# Designing a minibinder for ATP synthase subunit delta

The target is bacterial ATP synthase subunit delta.

Target sequence: MTNPVTRRYASALSELATEASCFDNVVADLRGMAALLNESPALKTTLTNPGFMRDERKAVLGAVVDKGGLHAISRNFLFLLVDNNRMGVFTEILSSLEALYDEQTGRVRAEVTSASPLDDAALEQLKTHLLSVTGKKEVILETQVDPELIGGIVTRVGDLVFDGSIQTQLRLIRQKLLNQETPAEA

Starting binder: SMEVPTLKEAIVLKEYYQRKLAEAIAAGASQELINYYRAQAESYLAWVLLLKKDRKIKREETGEPDDDQ

Folding the sequences together gives this model.
């Protein structure tokens, strides 16, 4: 399965969930399914491996979703993926859907990696600048410490990667976003 | 049920339950019956919308014509 198919399903879900005013519910439901698959390798193998009969996979999915109380759009989508032998790309679809959800709610995510924990002042400076440059309502900073990182800070915003001082990164992020106005966000 | 309906099946059942809902409301039926018809109509509408999207995605992969009668 390639990125185009996963993007098309994510886009279709986002349109349906938005029209029904249940995008929050659908994202929460699918995150819950992803968490369950991560906790149970046997369940993940059963639902994703086409070596199991389709009816068996649907029966297993049915037992799981009956306990979950999922929105109809969420459960219908999961059964459709199993019926189409596409449950193997579920996680990729969810990632694409989360990106659309963040865009619709005015959020931007940034992954920040440093050799040692950043203080709150540095994180707030980065967050404030990202809000100003992007015009978004909220920034979600996901921080990581990698002791093997040789100096500086690495920040990932979407496909863009920046390193160096926070001031240098903020300048480079602004330049890249303003100069690279491609419409294809996913 | 666990079966994925065909698009034509989902359309027929959506329209059936929408009609039953309207009749039940007009007749002053119990809230339990009205809730049942509403839930069924919403469920099959959700299937119709999803299956139309899925058909379009599959056609973009295979080139099959759009059949949304």
């Amino acid at each position: 399965m390639t990125n185009p198919v996963t993007r098309r399903y994510a886009s279709a879900l986002s349109e349906l969930a938005t029209e029904a005013s249940c995008f929050d519910n659908v994202v929460a439901d699918l995150r819950g399914m992803a968490a369950l698959l991560n906790e149970s390798p046997a369940l993940k193998t059963t639902l994703t491996n086409p070596g199991f009969m389709r009816d068996e996979r649907k029966a297993v999915l049915g037992a799981v979703v009956d306990k979950g109380g999922l929105h109809a759009i969420s459960r219908n989508f999961l059964f459709l993926l199993v019926d189409n032998n596409r449950m193997g790309v579920f996680t990729e679809i969810l990632s694409s859907l989360e990106a659309l959800y963040d865009e619709q709610t005015g959020r931007v995510r940034a992954e920040v990696t440093s050799a040692s924990p950043l203080d709150d002042a540095a994180l707030e400076q980065l967050k404030t600048h990202l809000l100003s440059v992007t015009g978004k309502k909220e920034v979600i900073l996901e921080t990581q410490v990698d002791p093997e990182l040789i100096g500086g800070i690495v920040t990932r915003v979407g496909d863009l990667v920046f390193d160096g001082s926070i001031q240098t990164q903020l300048r480079l992020i602004r330049q890249k976003l303003l100069n690279q106005e491609t419409p294809a966000e996913a | 049920s666990m079966e994925v309906p065909t698009l034509k099946e989902a359309i027929v059942l959506k329209e059936y339950y929408q009609r039953k809902l309207a009749e039940a409301i007009a007749a002053g039926a119990s809230q339990e019956l009205i809730n049942y018809y509403r839930a069924q109509a919403e469920s099959y509408l959700a299937w119709v919308l999803l299956l139309k999207k899925d058909r379009k995605i599959k056609r973009e992969e295979t080139g099959e014509p759009d059949d949304d009668q």

All structures and outcomes here are computed predictions, and real binding may differ.

## Round 1: p.Trp47Lys

Is predicted binding lost with p.Trp47Lys?

Result: Yes, it declines sharply. Trp47, in the binder's second helix, lies against target Asn76 and hydrogen-bonds to it. Lysine keeps only the touch, and binder Val4 loses target Leu80. A flexible chain probably cannot replace the broad ring.

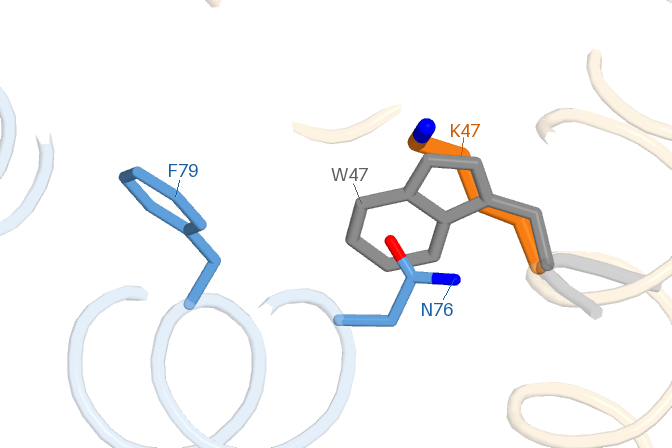
p.Trp47Lys near target Asn76 and Phe79, with the old side chain gray, the new one orange and target residues blue. In every panel, a dashed line is a polar contact in that particular model; only those that persist from model to model count as bonds in the text.

## Round 2: p.Trp47Thr

Is the binder predicted to be worse than the running best after p.Trp47Thr?

Result: Yes, far worse. The model cannot place it reliably. Threonine can hydrogen-bond, but is probably too short to cover target Asn76 as tryptophan does.

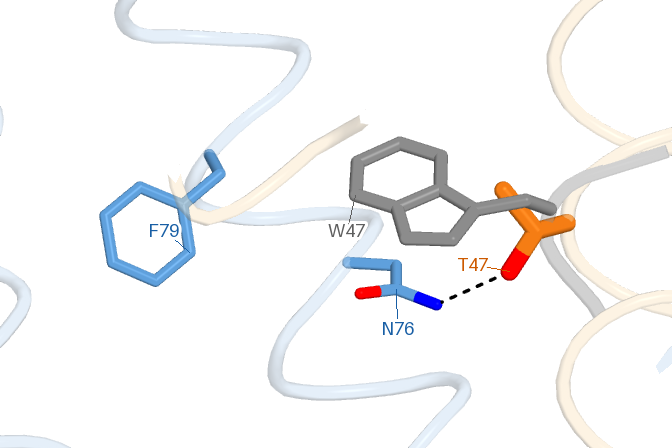
p.Trp47Thr near target Asn76 and Phe79.

## Round 3: p.Leu51Gln

Judge the p.Leu51Gln variant: does modelled binding drop?

Result: Yes, steeply, leaving no trustworthy complex. Binder Leu51 only grazes target Leu80, so its target contacts do not explain this. It may support the binder's own fold.

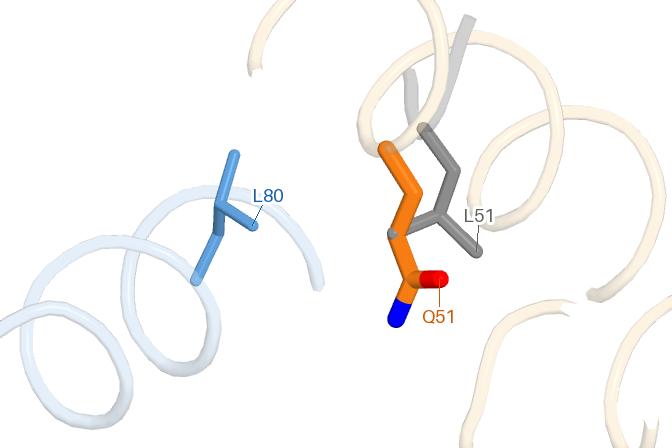
p.Leu51Gln near target Leu80.

## Round 4: p.Leu49Phe

Does p.Leu49Phe cost predicted binding?

Result: No, binding is gained, and the replacement is kept. In the second helix, leucine touches only target Leu16, while phenylalanine also covers Ala12 and Glu15. Binder Ala46 gains target Leu16, though binder Leu50 and Lys53 lose Leu80 and Leu16, respectively. The wider ring seems to suit this partly nonpolar patch.

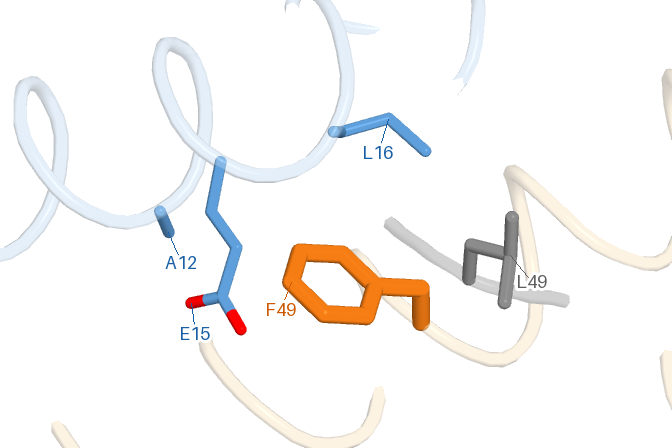
p.Leu49Phe near target Ala12, Glu15 and Leu16.

## Round 5: p.Ala46Val and p.Glu61Arg

Is the binder expected to be worse after p.Ala46Val and p.Glu61Arg?

Result: No, it binds about the same, and the running best stays. Val46 reaches beyond target Leu16 to Ile73 and Asn76. Arg61 still touches target Val5, but trades a salt bridge with Arg86 for a like-charge encounter. Gain and loss may cancel.

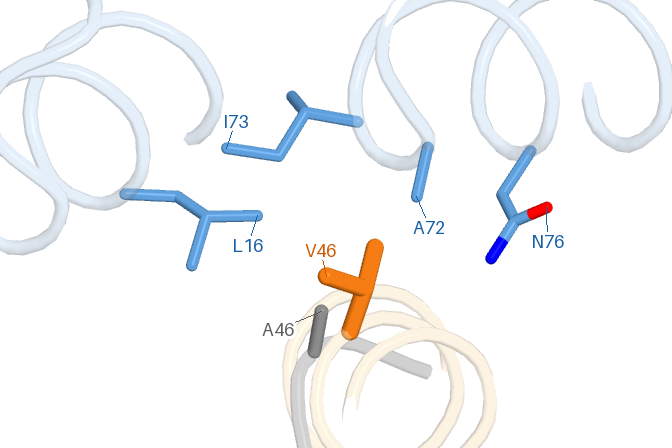
p.Ala46Val near target Leu16, Ala72, Ile73 and Asn76.

## Round 6: p.Val12Ala and p.Ser43Asn

Judge the variant with p.Val12Ala and p.Ser43Asn: does predicted binding drop?

Result: No, it climbs, and both are kept. Binder Ser43 merely brushes target Asn76, whereas the longer asparagine hydrogen-bonds to it. Binder Trp47 also gains target Leu80. Position 12, in the binder's first helix, has no stable target contact either way. The new bond is a plausible cause, but neither replacement is tested alone.

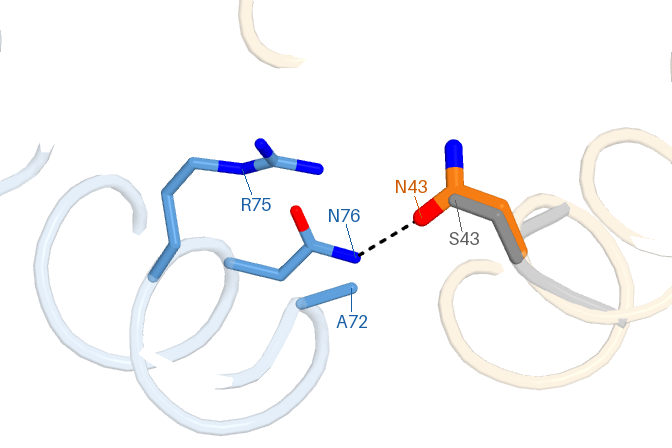
p.Ser43Asn near target Ala72, Arg75 and Asn76.

## Round 7: p.Asp54Leu and p.Ile57Gln

Is modelled binding lost with p.Asp54Leu and p.Ile57Gln?

Result: Yes, it declines. Binder Asp54 hydrogen-bonds to target Tyr9 and Asn84; leucine cannot, and rests against Arg8, Tyr9 and Ala12. Gln57 bonds to target Ser11 and keeps Arg8, but gives up isoleucine's Val5 and Tyr9 contacts. Binder Lys58 and Glu60 also lose their links to target Asn84 and Arg8. The disrupted polar network may outweigh the new contacts.

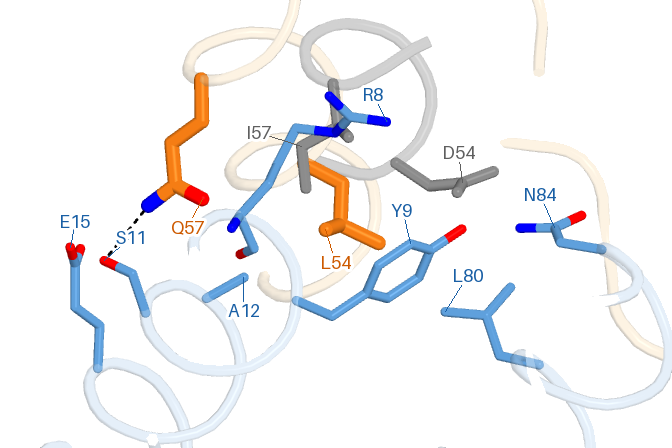
p.Asp54Leu and p.Ile57Gln near target Arg8, Tyr9, Ser11, Ala12 and Asn84.

## Round 8: p.Phe49Tyr and p.Lys58Asn

Is this binder predicted to trail the running best after p.Phe49Tyr and p.Lys58Asn?

Result: Yes, it binds worse. Tyr49 hydrogen-bonds to target Glu15 and keeps Leu16, but loses the ring's packing against Ala12 and Glu15. Asn58 bonds to target Arg86 in place of Asn84. Either change could be responsible.

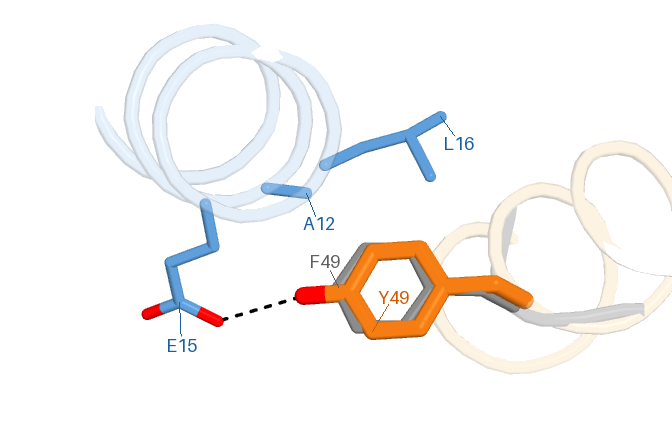
p.Phe49Tyr near target Ala12, Glu15 and Leu16.

## Round 9: p.Leu50Ala

Judge the p.Leu50Ala variant: does computed binding drop?

Result: Yes, heavily, and its placement becomes uncertain. Binder Leu50, in the second helix, nestles against target Phe77. Alanine probably leaves a gap in this hydrophobic contact.

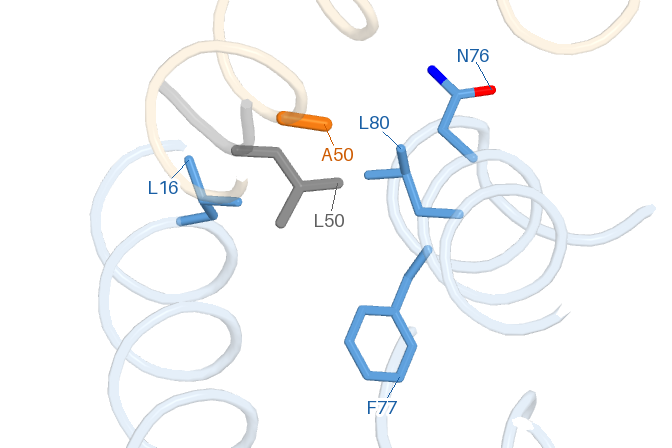
p.Leu50Ala near target Leu16, Asn76, Phe77 and Leu80.

## Round 10: p.Ala46Tyr and p.Glu61Leu

Do p.Ala46Tyr and p.Glu61Leu cost predicted binding?

Result: Yes, a great deal, and no dependable complex emerges. Tyrosine may be too bulky where binder Ala46 meets target Leu16. Leu61 cannot keep glutamate's salt bridge to target Arg86. Round 5 tolerates losing that bridge, which suggests crowding without proving it.

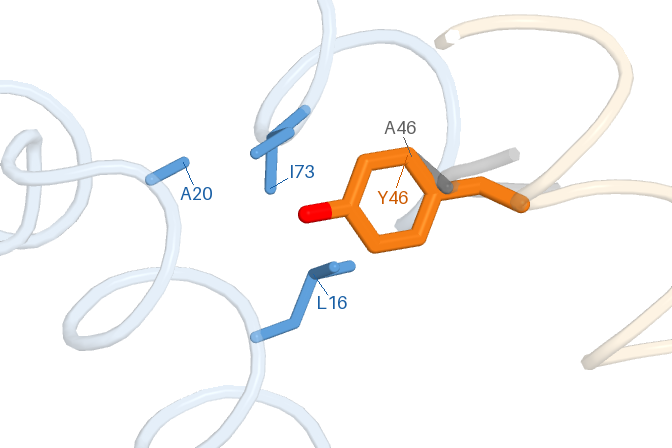
p.Ala46Tyr, laid onto the earlier design's pose, near target Leu16, Ala20 and Ile73.

## Round 11: p.Val4Tyr

Is the binder expected to be worse after p.Val4Tyr?

Result: Yes, it binds worse. Val4, in a binder loop, touches target Phe79, Leu80 and Asp83. Tyrosine keeps these, reaches target Lys58 and hydrogen-bonds to Asp83. Binder Trp47 loses target Leu80 but bonds to Asn76. These mostly richer contacts do not explain the decline.

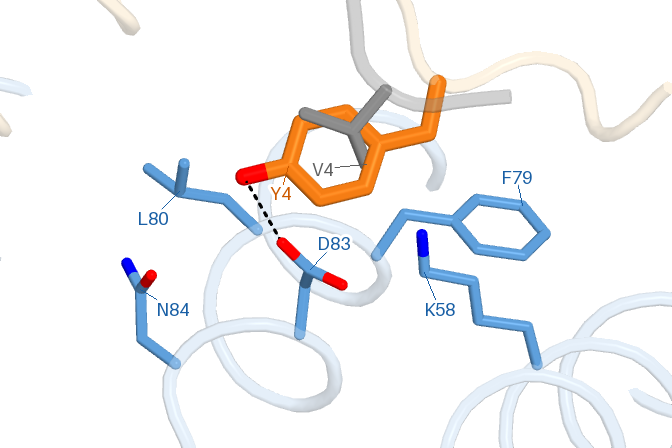
p.Val4Tyr near target Lys58, Phe79, Leu80 and Asp83.

## Round 12: p.Ile57Tyr

Judge the p.Ile57Tyr variant: does predicted binding drop?

Result: Yes, it drops. Binder Ile57 lies across target Val5, Arg8 and Tyr9. Tyrosine retains only Arg8, adding a hydrogen bond to its backbone. Like glutamine earlier, it seems to fit here less well than a branched, nonpolar side chain.

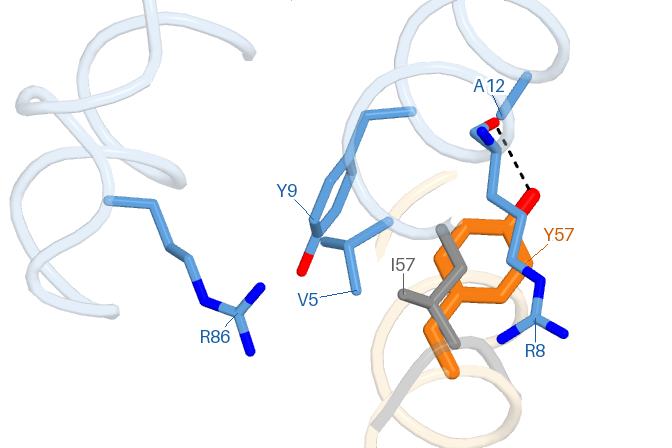
p.Ile57Tyr near target Val5, Arg8 and Tyr9.

## Round 13: p.Asp54Asn and p.Ile57Arg

Is modelled binding lost with p.Asp54Asn and p.Ile57Arg?

Result: Yes, it declines severely, with no credible docked arrangement. Asn54 removes the charge from the group that bonds to target Tyr9 and Asn84. Arg57 brings positive charge where isoleucine meets target Arg8. Weakened bonds, repulsion or both may be responsible.

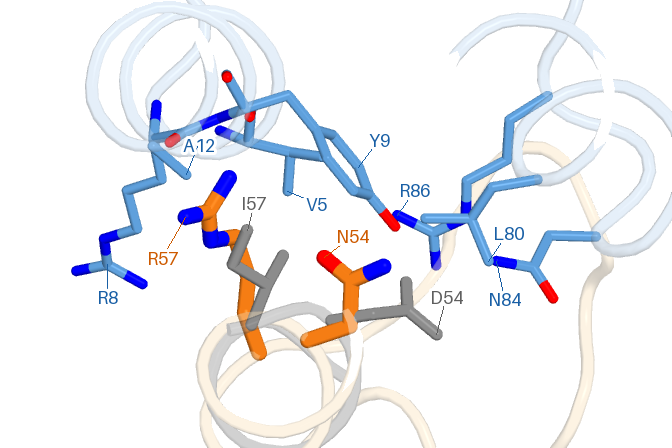
p.Asp54Asn and p.Ile57Arg, laid onto the earlier design's pose, near target Arg8, Tyr9, Asn84 and Arg86.

## Round 14: p.Lys53Ser

Is this binder predicted to be worse than the running best after p.Lys53Ser?

Result: No, it binds about the same, and the running best stays. Binder Lys53 touches target Ala12 and forms a salt bridge with Glu15; serine only skims Ala12. The bridge apparently contributes little, as is common for those exposed to water.

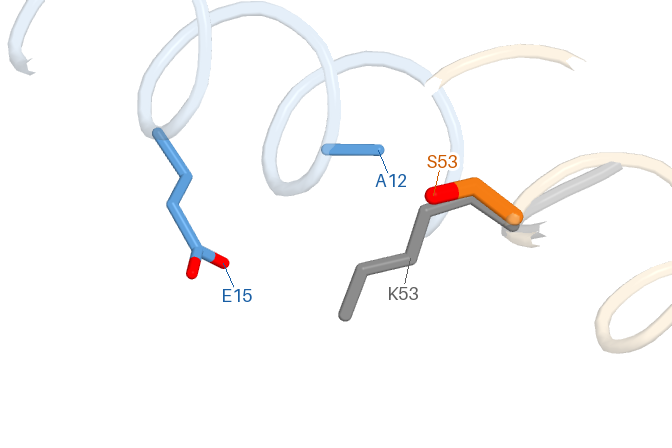
p.Lys53Ser near target Ala12 and Glu15.

## Round 15: p.Ala46Ser

Judge the p.Ala46Ser variant: does computed binding drop?

Result: No, it climbs, and the replacement is kept. Serine preserves alanine's contact with target Leu16 and adds a hydrogen bond to Asn76. Binder Trp47 and Leu50 also gain links to Asn76, though binder Val4 loses target Leu80. A hydroxyl probably adds polar grip here without crowding.

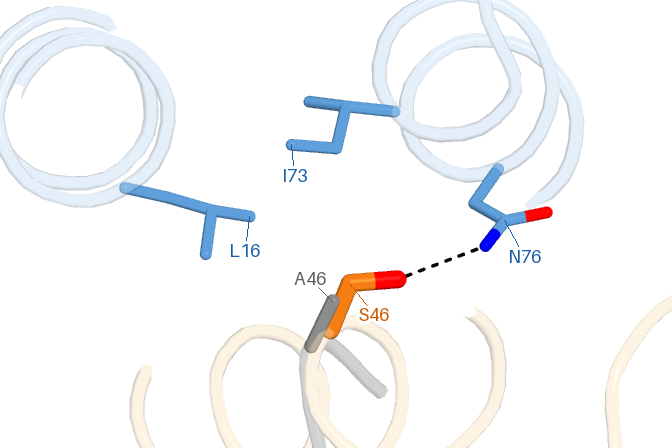
p.Ala46Ser near target Leu16, Ile73 and Asn76.

## Round 16: p.Phe49Arg and p.Lys58Asn

Is predicted binding lost with p.Phe49Arg and p.Lys58Asn?

Result: Yes, it declines sharply. Arg49 keeps target Leu16 but loses Ala12 and Glu15, forming no salt bridge. Binder Ser46 loses Leu16, and Asn58 again switches from target Asn84 to Arg86. The fall exceeds that of round 8, hinting that the ring matters, although the running best has changed since.

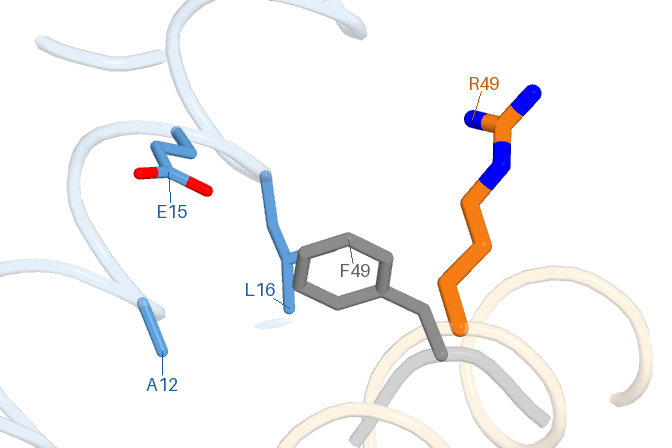
p.Phe49Arg near target Ala12, Glu15 and Leu16.

## The overall best

The round 15 design carries p.Val12Ala, p.Ser43Asn, p.Ala46Ser and p.Leu49Phe. It is predicted to bind far better than the starting binder, with a confidently modelled interface.

Final binder: SMEVPTLKEAIALKEYYQRKLAEAIAAGASQELINYYRAQAENYLSWVFLLKKDRKIKREETGEPDDDQ

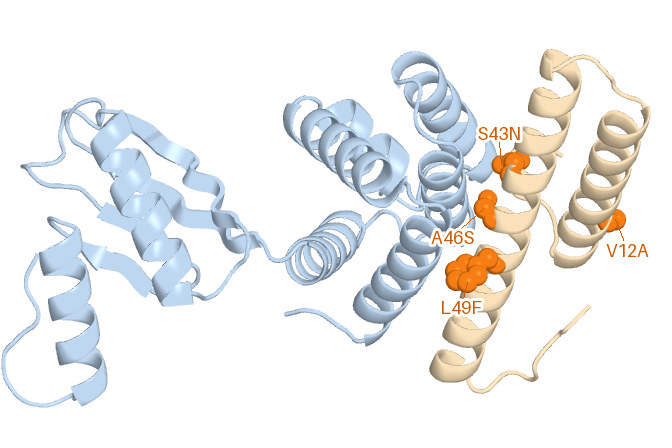
The whole final complex, with the target pale blue, the binder pale orange and side chains that differ from the start as orange spheres.

## What this target wants

The predictions favor a binder whose second helix carries most of the interface. Its nonpolar contacts come from large Trp47 over target Asn76 and Leu80, aromatic Phe49 over Ala12, Glu15 and Leu16, Leu50 against Leu16 and Phe77, and branched Ile57 against Arg8 and Tyr9. Leucine is also favored at binder position 51, and valine over tyrosine at 4.

Compact polar groups suit binder positions 43 and 46: Asn43 bonds to target Arg75 and Asn76, and Ser46 to Asn76. Binder Asp54 and Lys58 both bond to target Asn84, and Asp54 to Tyr9, though neither is tested alone. Binder Glu60 and Glu61 pair with target Arg8 and Arg86, while Lys53 appears dispensable.

The predictions argue against shrinking binder Trp47 or Leu50, making position 51 or 57 polar and, less certainly, putting bulk at 46 or charge at 49. Extra hydrogen bonds seem most useful when the existing packing survives.